Scientist: The target is a bacterial putative pre-16S rRNA nuclease: MSQKLERILGLDVGTKRIGVAISDPLRVFSREVGLVLRTSDESAYFEIKKICDEYGVLEIVVGVPYNDDGSVGSQAQNCIDFAKPLESFYKVSYYDERFSSQSAEELLRKEGKKYTKNKGLVDIKSACLILQDYLSSHTD

The starting nanobody, numbered sequentially along its chain, is: DVQLQESGGGLVQAGGSLRLSCAASGSIDDFLILGWWRQAPGKEREFVARINYGGFILLADSVKGRFTISIDSAENTLALQMNRLKPEDTAVYYCFAYDDDEYWGQGTQVTVSS

All structures and binding effects here are computed predictions, not measurements.

The first mutant carries D30N, F56H and D100E. What happens?

Colleague: In the binder, CDR1's D30 grazes target N118, and CDR2's F56 rests against target V33, I51, E54 and Y55. CDR3's D100 contacts target N118 and K119 and hydrogen-bonds to the backbone of K119 and G120. The mutant ranks far lower than the start, which remains the template. It has no reliable pose, so contacts cannot explain the drop.

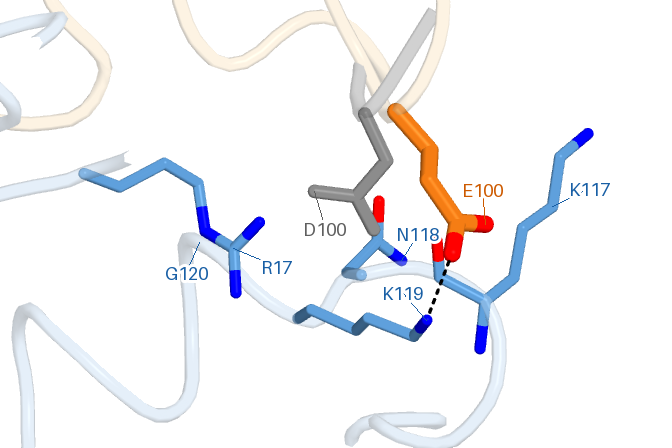
D100E is shown with target R17 and K117 to G120, with the old side chain gray, the new one orange and target residues blue. Here and below, any dashes link polar atoms that lie close in one sampled model; a bond that most other predictions lack is treated as absent in the text.

Scientist: What about Y98F with D100V?

Colleague: Binder Y98, in CDR3, lies against target R17, L35 and L37, while D100 holds the target loop around K119. The pair is predicted to impair binding severely, leaving the pose uncertain. Valine's side chain cannot accept hydrogen bonds from that loop, which may matter, but the tyrosine hydroxyl disappears too.

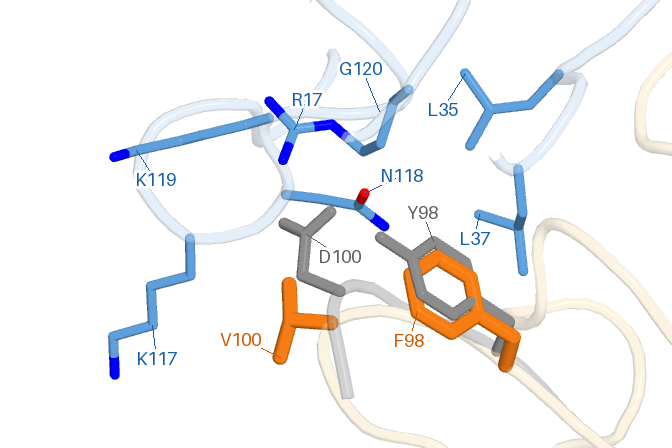
D100V and Y98F are shown with target R17, L35, L37 and K117 to G120.

Scientist: And F56V, Y98L and E102F?

Colleague: Binder F56 and Y98 cover the patches around target I51 and L35, respectively, and E102 brushes target L37. This mutant scores far below the template and cannot be placed reliably. Replacing two rings with smaller side chains could leave gaps, though no mutation is isolated.

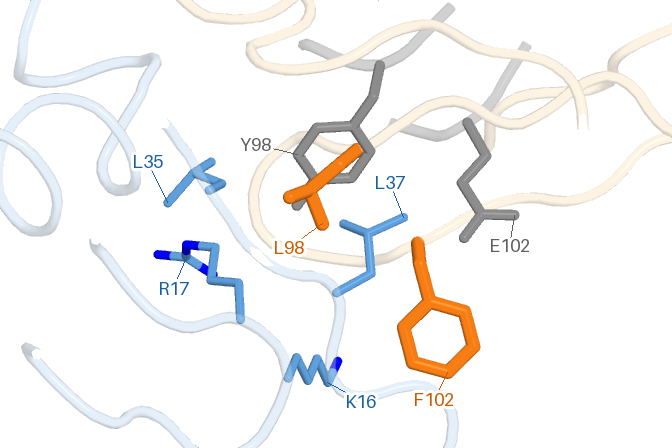
Y98L and E102F appear with target K16, R17, L35 and L37.

Scientist: How do I33F, Y53E and D100L fare?

Colleague: Binder I33 touches target L35 and L37. Binder Y53 hydrogen-bonds to target K113 and leans on L121 and I124, while binder D100 grips the loop backbone. The combination is predicted to destabilize the complex greatly. No dependable pose emerges, so crowding at 33, charge beside nonpolar residues and lost loop bonds are only possibilities.

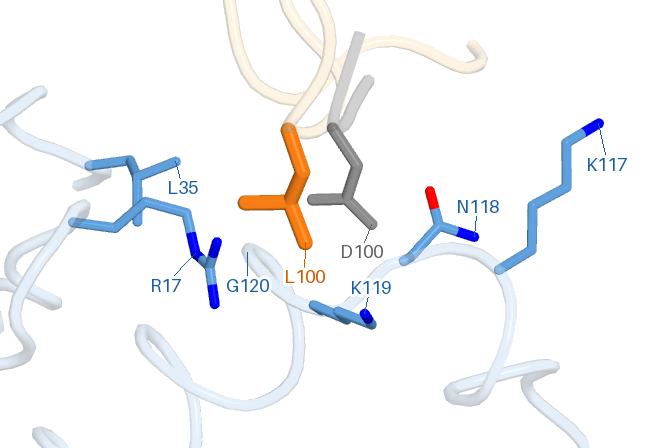
D100L is overlaid on the template's pose near target R17, L35 and K117 to G120.

Scientist: What do L32V and D100Y do?

Colleague: Binder L32, in CDR1, sits against target G120 and L121, beside the loop that D100 holds. The mutant ranks much lower, with its contacts unresolved. Every replacement of D100, even glutamate, has accompanied a large drop. Perhaps the loop needs a short carboxylate, although other mutations were always present.

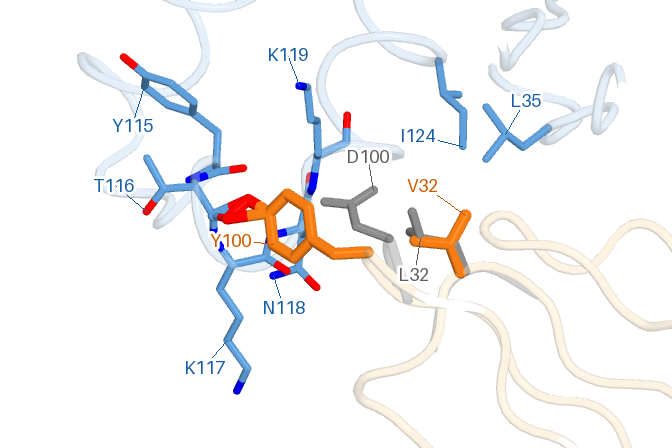
D100Y and L32V appear with target L35, Y115 to K119 and I124.

Scientist: What about Y53H with F96Y?

Colleague: Binder Y53 contacts target K113, L121 and I124, and F96 just reaches target L37. The pair is predicted to improve binding, and this mutant becomes the template.

Binder H53 keeps the contact with target I124 and now touches and hydrogen-bonds to E32, while binder Y96 remains marginal. Binder G54 gains a backbone-to-backbone hydrogen bond with target V33. Meanwhile, binder Y98 loses target R17, and binder K64 comes near the like-charged target K50. The smaller ring may let CDR2 settle against the target strand, but a contribution from F96Y cannot be excluded.

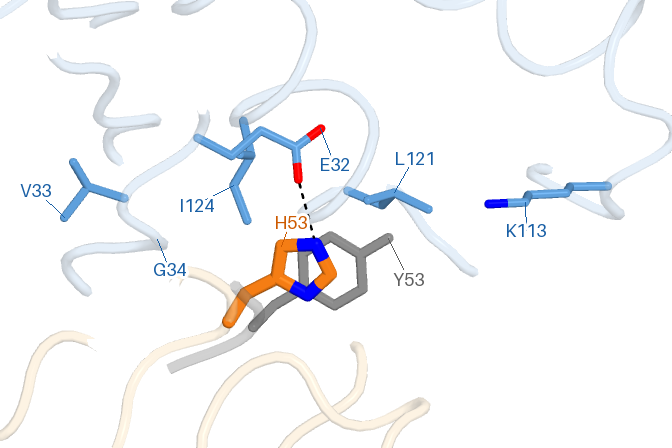
Y53H is shown with target E32, V33, G34, K113, L121 and I124.

Scientist: How do N52K and L58I compare with that template?

Colleague: In CDR2, N52 rests on target G34, and L58 on the target's helical residues E47 and K50. The mutant scores below the template and is set aside. Binder K52 keeps target G34, adds packing and a backbone hydrogen bond at L35, and forms a salt bridge with E47. Binder I58 retains target E47 but loses K50. That loss might outweigh the gains, though the contacts alone do not settle it.

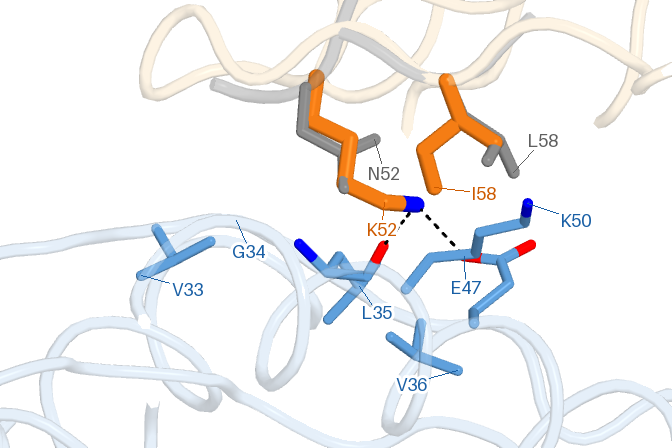
N52K and L58I appear with target V33 to V36, E47 and K50.

Scientist: And L32I, I33R and D99S?

Colleague: Binder L32 meets target G120 and L121, binder I33 meets target L37, and binder D99 skims target K117. Together the mutations are predicted to impair binding sharply, with no trustworthy pose. Arginine against a nonpolar leucine is one plausible cause.

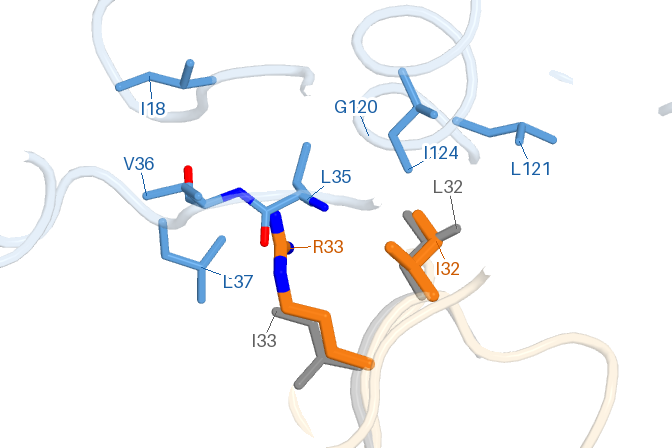
I33R and L32I are overlaid on the template's pose near target L35, L37, G120, L121 and I124.

Scientist: What happens with G54L, G55S and Y98F?

Colleague: Binder G54 bonds to the backbone of target V33, which binder G55 grazes, and Y98 covers target L35 and L37. The mutant ranks far lower, and its placement is unclear. Glycine permits unusual backbone angles, so replacing both could strain CDR2, but Y98F may also contribute.

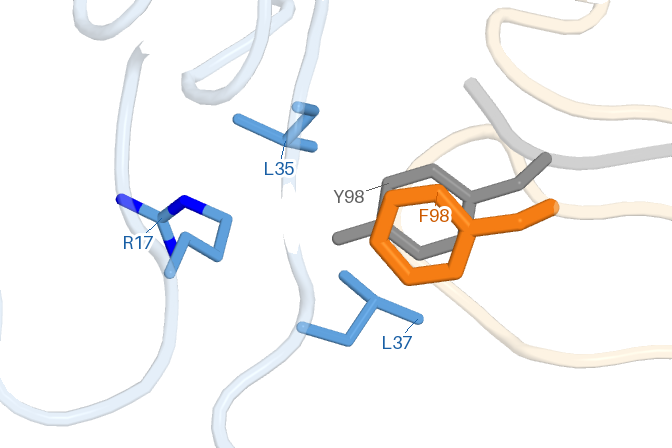
Y98F is shown with target R17, L35 and L37.

Scientist: What about N52K, G54S and L58I?

Colleague: Binder N52, G54 and L58 contact target G34, the V33 backbone, and the E47 and K50 pair, respectively. This mutant scores above the template and replaces it, carrying all three mutations forward.

Binder K52 again bonds to the backbone of target L35 and pairs with E47. Binder S54 both touches target V33 and hydrogen-bonds to its backbone. Binder I58 now reaches both target E47 and K50, and binder L32 gains target I124. Since N52K and L58I without G54S ranked lower, serine makes the difference in this background, perhaps by seating CDR2 more snugly. Its effect alone is unknown.

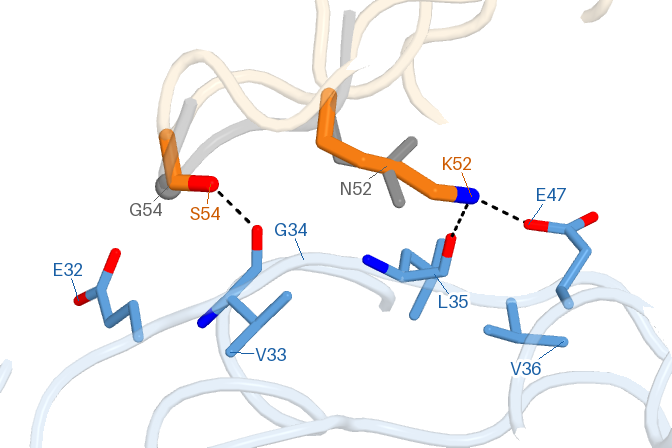
N52K and G54S appear with target E32 to V36 and E47.

Scientist: How do F56Y, Y98F and D99G fare?

Colleague: Binder F56 nestles among target V33, I51, E54 and Y55. Binder Y98 covers target L35 and L37, and D99 now forms a salt bridge with target K117. The mutations are predicted to destabilize the complex greatly, and no reliable contacts emerge. An added hydroxyl, a removed hydroxyl or the missing charge could each be responsible.

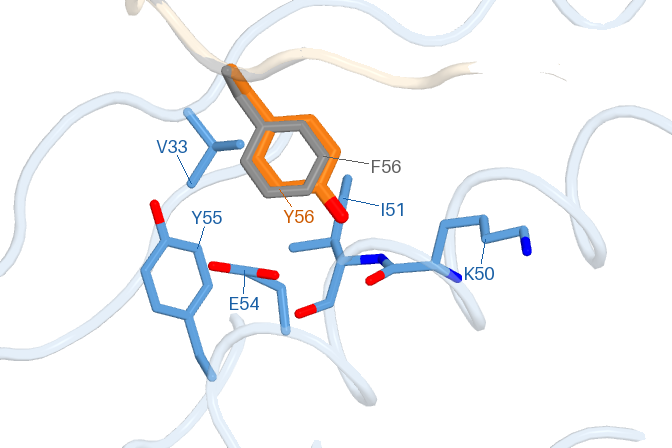
F56Y is overlaid on the template's pose among target V33, K50, I51, E54 and Y55.

Scientist: And L32Y, S54F and F56I?

Colleague: Binder L32 touches target G120, L121 and I124, while binder S54 and F56 share target V33, with F56 also against the helix around I51. The mutant scores far below the template, without a convincing pose. New rings may crowd 32 and 54, while isoleucine may underfill the space at 56.

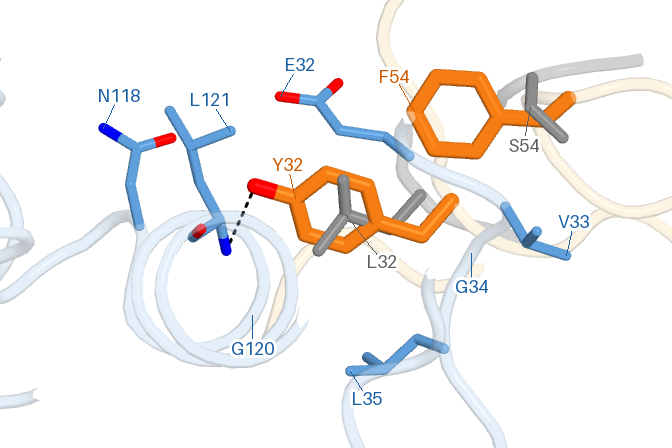
L32Y and S54F appear with target E32 to L35, N118, G120 and L121.

Scientist: What do D99G, D101P and Y103R do?

Colleague: All three CDR3 residues engage target K117, the aspartates through salt bridges and Y103 through a hydrogen bond. The mutant is predicted to impair binding severely. Its pose is uncertain, but removing negative charges and adding a positive one near lysine is probably unfavorable. Glycine and proline may also reshape CDR3.

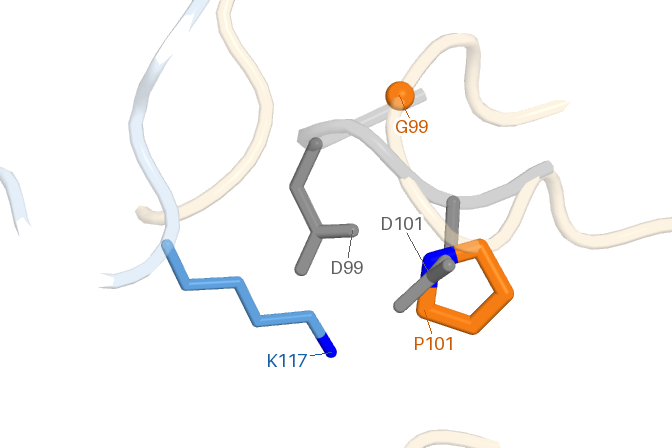
D99G and D101P are overlaid on the template's pose beside target K117.

Scientist: What about S54D, Y98F and D99Y?

Colleague: Binder S54 bonds to target V33, Y98 lies on target L35 and L37, and D99 pairs with target K117. This mutant ranks far lower and has no dependable pose. Charge beside the strand or the lost salt bridge might explain it. Y98F again accompanies a large drop, but never appears alone.

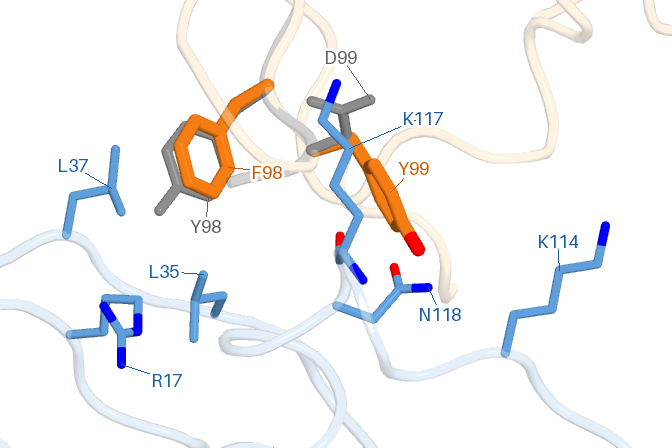
Y98F and D99Y are overlaid on the template's pose near target R17, L35, L37, K114, K117 and N118.

Scientist: And R50G, I58F and E102Y?

Colleague: Binder R50 forms a salt bridge with target E47, I58 rests on target E47 and K50, and E102 brushes target L37. The mutant scores far below the template, with its placement unresolved. Losing the salt bridge and pushing a ring against the helix are both plausible causes.

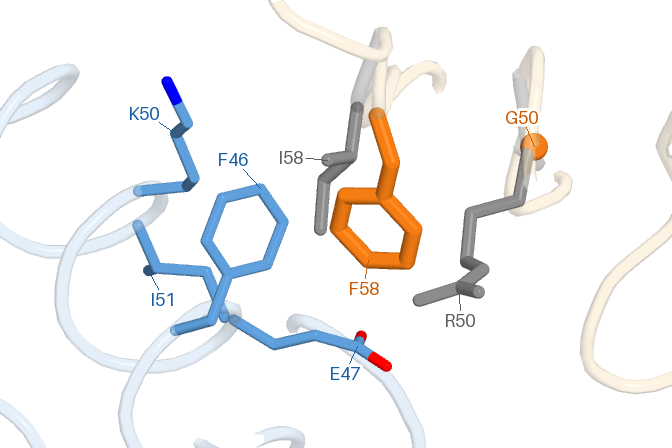
I58F and R50G are overlaid on the template's pose near target F46, E47, K50 and I51.

Scientist: Which design ranks highest overall?

Colleague: The one carrying N52K, Y53H, G54S, L58I and F96Y: DVQLQESGGGLVQAGGSLRLSCAASGSIDDFLILGWWRQAPGKEREFVARIKHSGFIILADSVKGRFTISIDSAENTLALQMNRLKPEDTAVYYCYAYDDDEYWGQGTQVTVSS

It ranks far higher than the start, and its interface is predicted with moderate confidence.

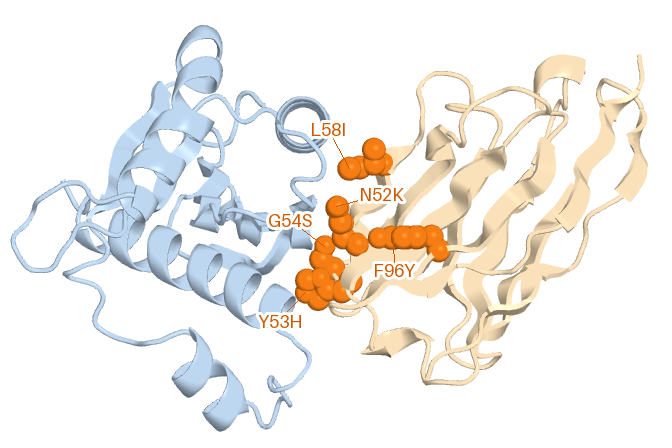
The final complex shows the target in pale blue and the binder in pale orange, with side chains that differ from the start as orange spheres.

Scientist: What does this target want from a binder?

Colleague: The predictions favor a CDR2 that hydrogen-bonds along the target strand from E32 to L35, using lysine at 52, histidine at 53 and a small serine at 54. They also favor complementary charges: binder R50 and K52 at target E47, framework D61 at target K50, and binder D99 and D101 at target K117, supported by binder Y103. A short aspartate at 100 holds the target backbone from N118 to G120.

For packing, the favored binder has aliphatic side chains at 32, 33 and 58, phenylalanine at 56 between the target strand and helix, and tyrosine at 98 over target L35 and L37.

The predictions disfavor combinations that replace binder F56, Y98 or D100, remove the salt bridges to target E47 or K117, or put bulk or negative charge at 54. These warnings come from grouped mutations, and context matters: N52K with L58I ranks higher here only when G54S joins them.